# Side-chain changes in an antibody Fv directed at a Kocuria cupin

The target was a cupin from Kocuria (residues cited without a prefix): MRHLNEIALQHLNEARHNGHGRSSERLLHQRVLRQTLVALKEGTVLAEHNAPYAGSLQILHGRIRVTSGEDLVLEAGQLHVLPVERHSVEALEDAVLLLTAVTGIEDAAE

The starting Fv had heavy (H:) and light (L:) chains, each numbered sequentially: VH: QVQLVQSGAEVKKPGASVKVSCKAFGYTFTYYDMHWVRQAPGQGLEWVGWISPKSGKTNYAQKFQGRVTMTRDTSISTAYMELSRLRSDDTAVYYCARPMKGYYGLNIWGQGTMVTVSS VL: DIQMTQSPSSVSASVGDRVTIACRASESVADYLNWYQQRPGKAPQLLIYAVDELASGVPSRFSGSGSGTDFTLTINSLQPEDFATYYCQQSFSGKLTFGGGTKLEIK

Co-folded model of the target and the binder:
Amino acid sequence: MRHLNEIALQHLNEARHNGHGRSSERLLHQRVLRQTLVALKEGTVLAEHNAPYAGSLQILHGRIRVTSGEDLVLEAGQLHVLPVERHSVEALEDAVLLLTAVTGIEDAAE
Amino acid sequence: QVQLVQSGAEVKKPGASVKVSCKAFGYTFTYYDMHWVRQAPGQGLEWVGWISPKSGKTNYAQKFQGRVTMTRDTSISTAYMELSRLRSDDTAVYYCARPMKGYYGLNIWGQGTMVTVSS
Amino acid sequence: DIQMTQSPSSVSASVGDRVTIACRASESVADYLNWYQQRPGKAPQLLIYAVDELASGVPSRFSGSGSGTDFTLTINSLQPEDFATYYCQQSFSGKLTFGGGTKLEIK
């Protein structure tokens, strides 16, 4: 059993002190299902990413802005589907997010 | 099948420009970024940048800022890379490549376009 | 930018050998680490994505491991077609960067 709040705090402390403003860990990898915890110091931007085949973003701490043509502000306790388009994430304050993604099936032809 | 077909080899003089094309087949062109990667003879892979065919937005490696322009024509599913003020160390094979979703692994590559810059 | 450092730059090995190639990122790239194989005169091909997922058609003798900043590509029981150059590549940032490559040569 993983305790998300303890892991989140650990990575947020790392993000505050490591000189990059971010820290991450893969928490779950079951076949095509992945979950990655990402901690961001206030003002840190994750550069634009392609959307996974399917995914969600859950905020464990703080507030972020997700930009994919339009801005969406998410805060702790919120869960949202990832945009299907390229998106970027900016920490509006010290933040921790849980990214859930399904990958590795987009090129399967049936 | 999914594939990328690039324009033919180019020979250029220093100071000129070159424009390489990459036509996409077998998938919805606007759903994926298009990346450009080059490889000088005997050297490693060097990322040049990407373009979003949907929006036209680009992102270039710092080394190429101000010299590279990436464009596309969605009506013919074709991406373009233009490199200006060419110099001899721009001699390379230039590849277009399409990422998979999520992890940006470049899983579809064009055949490459040799650009030779000689004085 | 995130720098990717590969080692060794080249390795000589015999068919049947086990080969390990290392890749280090200058900062954490989470699982956004991919490997490519390039045979002489050919375009690169995606070999492994997301650290340890085999691309379509890649034989099981290839495996990837690692996390964060330190990653490894392993080839078990090397075959003649595996003599090629291998590149790691991060995709965590909005800009991609490749390692310098590792040339695998027949001994």

All structures and binding effects described here were computed, and none was measured.

## The Arg86 and His49 region

In the first step, H:p.Asp33Gln reduced predicted binding, and the starting design remained the reference, the best design so far. H:Asp33, in CDR-H1, had packed against Arg86 and formed a salt bridge with it. Glutamine can hydrogen-bond but has no charge to pair with arginine, which probably explained the loss, although the variant could not be placed reliably on the target.

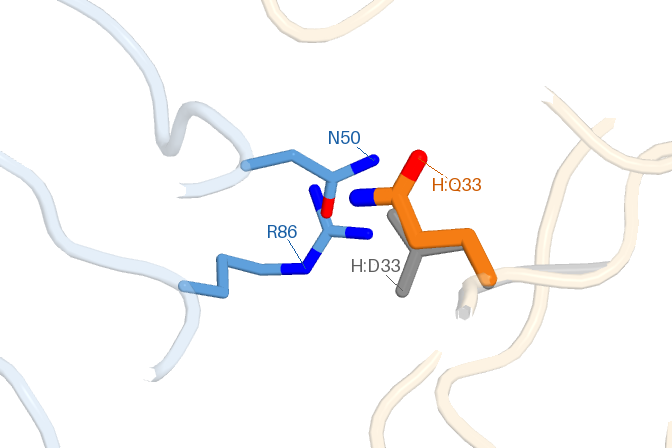
H:p.Asp33Gln overlaid on the reference pose, with the old side chain in gray, the new one in orange and target residues Asn50 and Arg86 in blue. Throughout, dashed lines are the polar contacts of just the one model drawn; the discussion ignores those that don't recur across predictions.

L:p.Tyr32Trp improved predicted binding and became the reference. The CDR-L1 tyrosine had only grazed Leu99, whereas tryptophan packed against both Leu99 and His49, and H:Tyr103 gained contact with Pro52. The larger indole ring appeared to fill space that the phenol had left open.

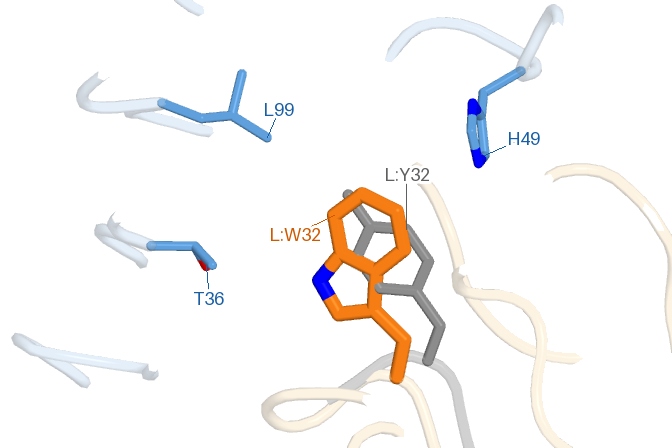
L:p.Tyr32Trp with target residues Thr36, His49 and Leu99.

The combination H:p.Asp33Lys/H:p.Ser52Leu/H:p.Gly102Phe was predicted to be strongly deleterious and was discarded. In the reference, H:Asp33 and H:Ser52 held Arg86 by a salt bridge and a hydrogen bond, while H:Gly102 bonded to Ala51 backbone to backbone. No dependable complex emerged. Repulsion between lysine and Arg86, loss of the serine hydroxyl and crowding by phenylalanine were all plausible causes.

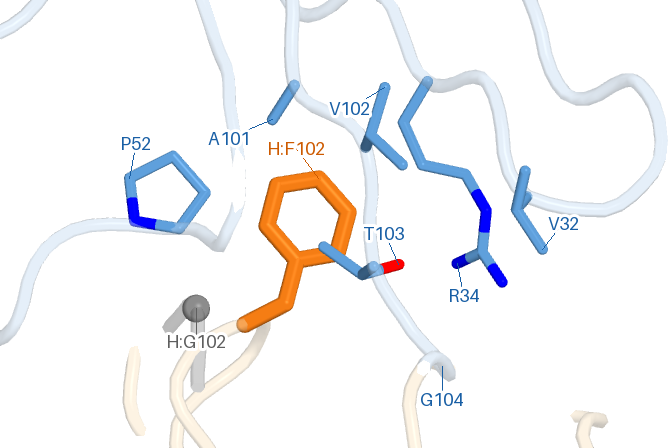
H:p.Gly102Phe overlaid on the reference pose, near Arg34, Pro52, Thr103 and Gly104.

## Heavy-chain loops and their surroundings

Predicted binding was essentially unchanged by H:p.Lys57Arg/H:p.Lys101Arg/L:p.Ala30Asp, so the reference stood. H:Arg57 kept the salt bridge to Glu48, and L:Asp30 replaced packing on Ser24 with a hydrogen bond. Where H:Lys101 had made only glancing contacts, arginine bonded to the backbones of Ala51, Pro52 and Val84 and paired with Asp107. Losses elsewhere, including the bridge from L:Glu27 to Arg22, may have offset these additions.

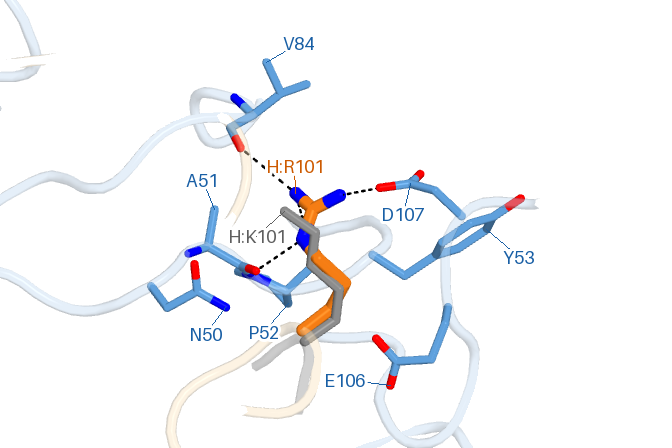
H:p.Lys101Arg with Ala51, Pro52, Tyr53, Val84, Glu106 and Asp107.

H:p.Asp33Phe/H:p.Trp50Met/H:p.Ser52Glu gave a large predicted loss and was not retained. All three original residues had contacted Arg86, and H:Trp50 had also rested against Glu48. The variant's placement was uncertain, but removing both a carboxylate and a broad indole face probably dismantled the site around the arginine, and the new glutamate did not rescue it.

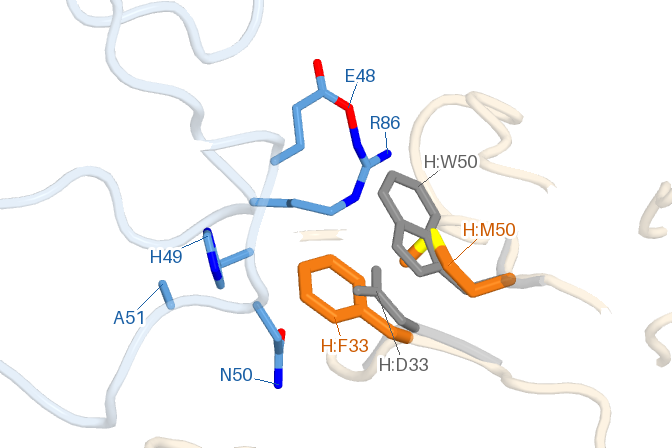
H:p.Asp33Phe and H:p.Trp50Met overlaid on the reference pose, beside Glu48, Asn50 and Arg86.

The variant H:p.Lys54Arg/H:p.Gly102Asp/L:p.Tyr49Thr was expected to be a weaker binder and was set aside. H:Arg54 did not maintain the lysine's salt bridge to Glu85, nor L:Thr49 the tyrosine's packing against Gly104. In a shifted pose, H:Asp102 touched Thr103 and bonded to the Gly104 backbone, in place of glycine's bond to Ala51. Each change gave up a contact, so none could be blamed alone.

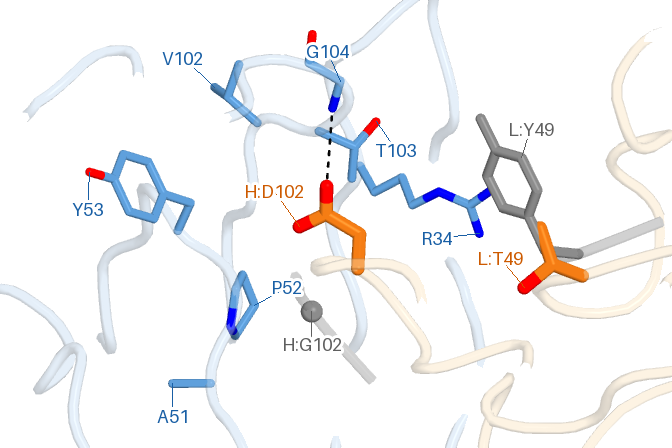
H:p.Gly102Asp and L:p.Tyr49Thr with Arg34, Ala51, Thr103 and Gly104.

## The light chain and the basic strands

L:p.Asp31Asn sharply reduced predicted binding and was dropped. L:Asp31, in CDR-L1, had formed salt bridges with Arg26 and Arg34, both on target strands. The variant yielded no trustworthy pose. Because asparagine is nearly the same size and shape as aspartate, the result pointed to the negative charge as the property that mattered.

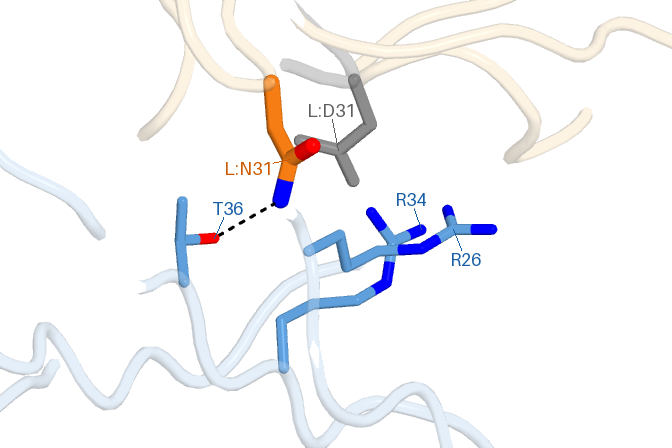
L:p.Asp31Asn with Arg26, Arg34 and Thr36.

In CDR-L2, L:p.Glu53Leu was predicted to be neutral, and the reference was kept. Glutamate had hydrogen-bonded to His29 and paired with Arg34, whereas leucine lay against Thr103. The pose shifted, adding a bond from L:Trp32 to the Asn50 backbone and separating H:Lys54 from Glu85. The charge at this position thus seemed dispensable when other contacts could compensate.

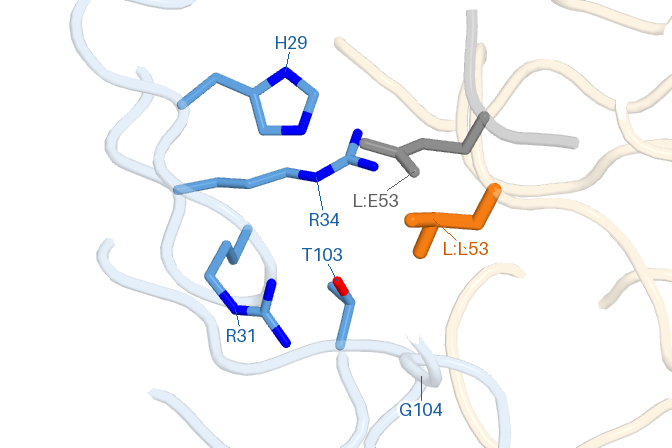
L:p.Glu53Leu with His29, Arg34 and Thr103.

L:p.Glu27Asn/L:p.Ala30His/L:p.Glu53Tyr was far inferior by the score and went no further. L:Glu27 had engaged His20 and Arg22, L:Ala30 had touched Ser24, and L:Glu53 had held His29 and Arg34. The new contacts could not be modelled with confidence. Removing two acids opposite a basic surface while adding two rings may have cost both attraction and fit, though the preceding step argued against the charge of L:Glu53 as the sole cause.

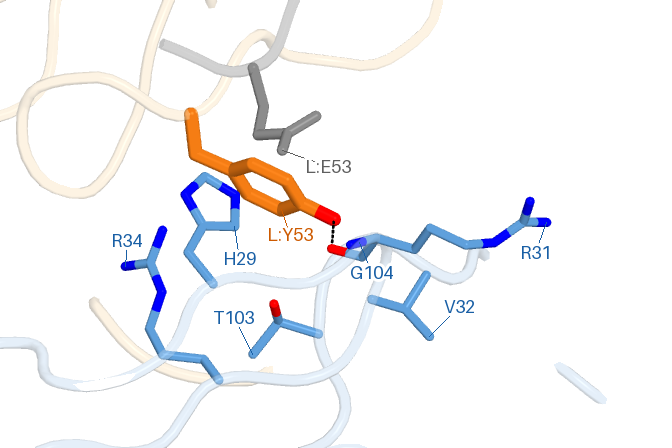
L:p.Glu53Tyr with His29, Arg31, Arg34 and Thr103.

The framework change L:p.Tyr49His produced a predicted loss and was not adopted. Tyrosine had packed against Gly104, but histidine found no steady partner, and the contacts of H:Tyr103 and H:Tyr104 were rearranged. As with threonine earlier, the smaller side chain seemed unable to reach this target loop.

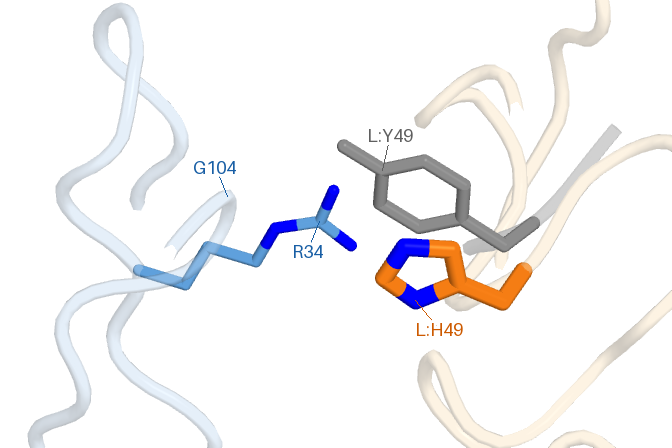
L:p.Tyr49His with Arg34 and Gly104.

## CDR-H3 and the flanking loops

With H:p.Lys57Arg/H:p.Met100Trp/L:p.Trp32Tyr, predicted binding was reduced, leaving the reference in place. H:Lys57 had paired with Glu48, the H:Met100 backbone had bonded to Asn50, and L:Trp32 had covered His49 and Leu99. No reliable pose was obtained. Reversing the favorable light-chain tryptophan change probably contributed, while the effect of added bulk in CDR-H3 remained unresolved.

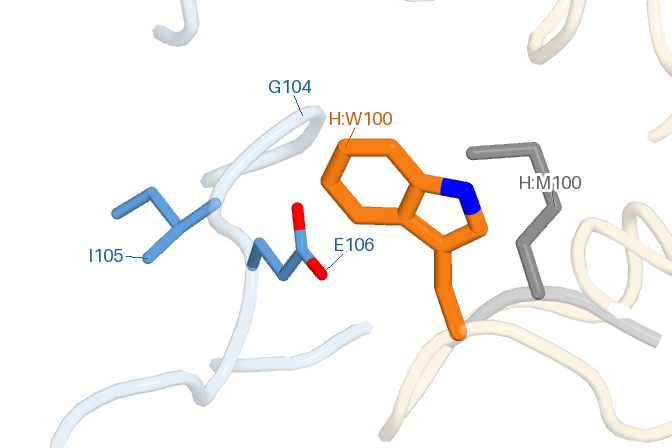
H:p.Met100Trp with Gly104, Ile105 and Glu106.

H:p.Thr28Tyr/H:p.Lys57Arg/L:p.Glu53Asp was predicted to be beneficial, and all three changes were carried forward. H:Tyr28 reached Glu110, where threonine had lacked a steady contact. H:Arg57 preserved the bridge to Glu48, and the shorter L:Asp53 still bonded to His29 and Arg34. H:Tyr31, H:Tyr32 and H:Lys101 gained contacts with Glu106 or Asp107, although L:Tyr49 left Gly104. Closer engagement of this acidic stretch may have supplied the benefit, but no single change was isolated.

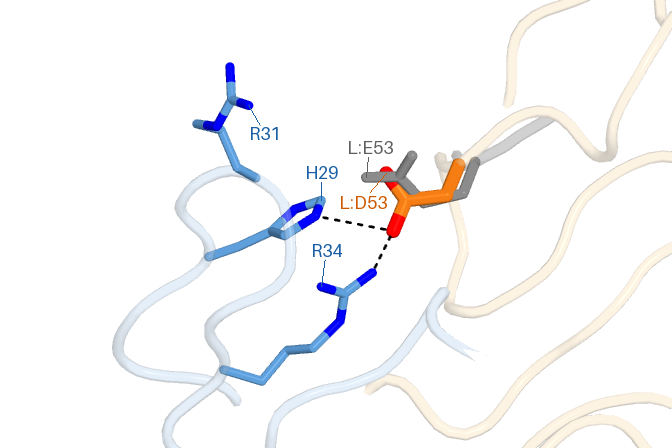
L:p.Glu53Asp with His29, Arg31 and Arg34.

H:p.Tyr104Ser gave a predicted gain and defined the next reference. Tyrosine had leaned on Thr103, whereas serine hydrogen-bonded to Asn50 through both backbone and side chain. Its neighbor H:Tyr103 exchanged His49, Pro52 and Leu99 for Arg34 and Thr103, and added a backbone bond to Asn50. The small polar residue apparently let CDR-H3 settle around the asparagine, whose amide can both donate and accept hydrogen bonds.

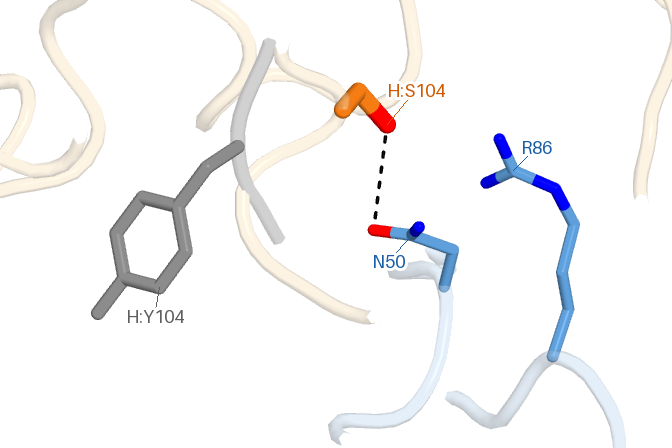
H:p.Tyr104Ser with Asn50 and Arg86, the earlier binder overlaid on the new pose.

The variant H:p.Tyr28Phe/H:p.Arg57Leu/H:p.Lys101Val was expected to be a much weaker binder and was rejected. H:Tyr28 had touched Glu110, H:Arg57 had paired with Glu48, and H:Lys101 had bridged to Asp107 while lying along Pro52, Tyr53 and Glu106. The modelled complex was too uncertain to interpret, but replacing two cations with hydrophobic residues opposite acidic groups was a likely cause.

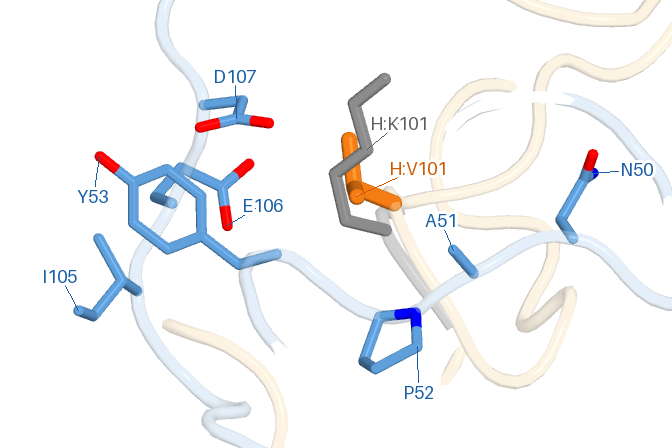
H:p.Lys101Val with Pro52, Tyr53, Glu106 and Asp107.

H:p.Ser52Ile/H:p.Pro99Glu/L:p.Ala30Asp improved predicted binding and replaced the reference. The three original residues had by then made little or no contact. H:Ile52 packed against Arg86, while H:Glu99 formed a salt bridge with it and hydrogen-bonded to Asn50. L:Asp30 paired with Arg22 and bonded to Ser24. H:Ser104 also reached Arg86, although several contacts with Asp107 were lost. Fuller enclosure of Arg86 was a plausible explanation, but the credit belonged to the set.

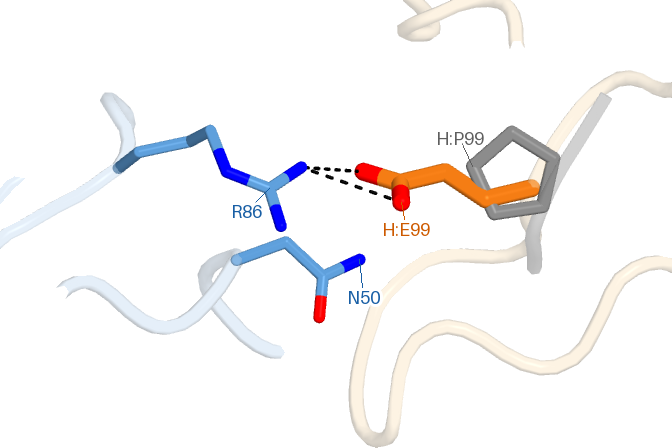
H:p.Pro99Glu with Asn50 and Arg86.

H:p.Lys101Leu/L:p.Asp30Glu/L:p.Ala50Gln caused a large predicted loss and was not kept. H:Leu101 retained contact with Tyr53 but not Pro52, L:Glu30 preserved the bonds to Arg22 and Ser24, and L:Gln50 bonded to Arg34, which alanine had scarcely reached. Meanwhile, H:Tyr103 left Arg34 and Thr103, and H:Ser104 lost its backbone bond to Asn50. Disturbance of CDR-H3 may have contributed, but the contacts did not fully explain so large an effect.

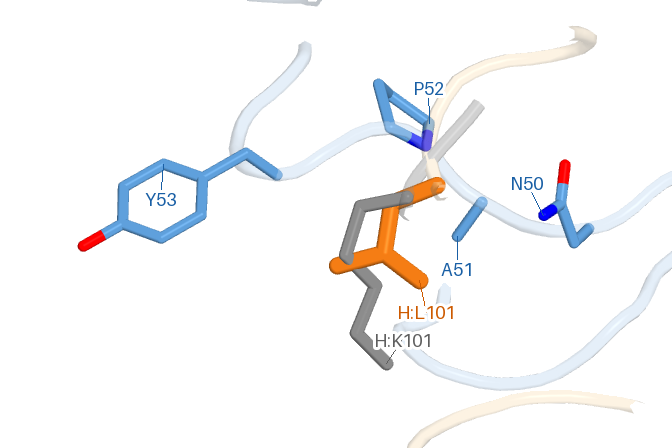
H:p.Lys101Leu with Asn50, Ala51, Pro52 and Tyr53.

## The interface as a whole

The best design carried H:p.Thr28Tyr/H:p.Ser52Ile/H:p.Lys57Arg/H:p.Pro99Glu/H:p.Tyr104Ser and L:p.Ala30Asp/L:p.Tyr32Trp/L:p.Glu53Asp. Its interface was modelled with confidence, and it was expected to be a far stronger binder than the starting Fv.

Its sequence was: VH: QVQLVQSGAEVKKPGASVKVSCKAFGYYFTYYDMHWVRQAPGQGLEWVGWIIPKSGRTNYAQKFQGRVTMTRDTSISTAYMELSRLRSDDTAVYYCAREMKGYSGLNIWGQGTMVTVSS VL: DIQMTQSPSSVSASVGDRVTIACRASESVDDWLNWYQQRPGKAPQLLIYAVDDLASGVPSRFSGSGSGTDFTLTINSLQPEDFATYYCQQSFSGKLTFGGGTKLEIK

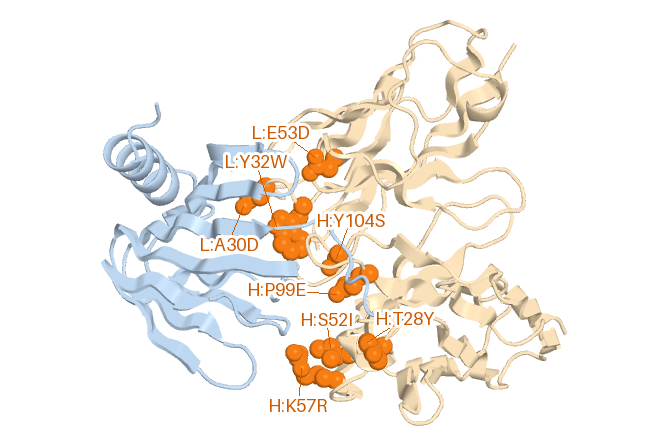
The final complex, with the target in pale blue, the binder in pale orange and side chains differing from the start as orange spheres.

In the heavy chain, the predictions favored surrounding Arg86 with acids (H:Asp33, H:Glu99) and nonpolar surfaces (H:Trp50, H:Ile52). They also favored a CDR-H3 that bonded closely to Asn50 and Ala51, with small residues at H:Gly102 and H:Ser104. Long basic side chains suited H:Arg57, opposite Glu48, and H:Lys101, alongside Pro52 and Tyr53.

In the light chain, they favored large aromatic rings at L:Trp32 and L:Tyr49, against His49 and Gly104, and acids at L:Asp30, L:Asp52 and L:Asp53, facing Arg22, Arg26 and Arg34. Leucine was tolerated at the last of these positions, and L:Asp52 was never varied.

The clearest changes to avoid were shortening L:Tyr49 and neutralizing H:Asp33 or L:Asp31, although L:Asp31 was not among the final model's contacts. Larger residues at H:Gly102 and hydrophobic replacements for H:Arg57 or H:Lys101 also appeared unfavorable in the predictions, with less certainty because they were tested only in combination.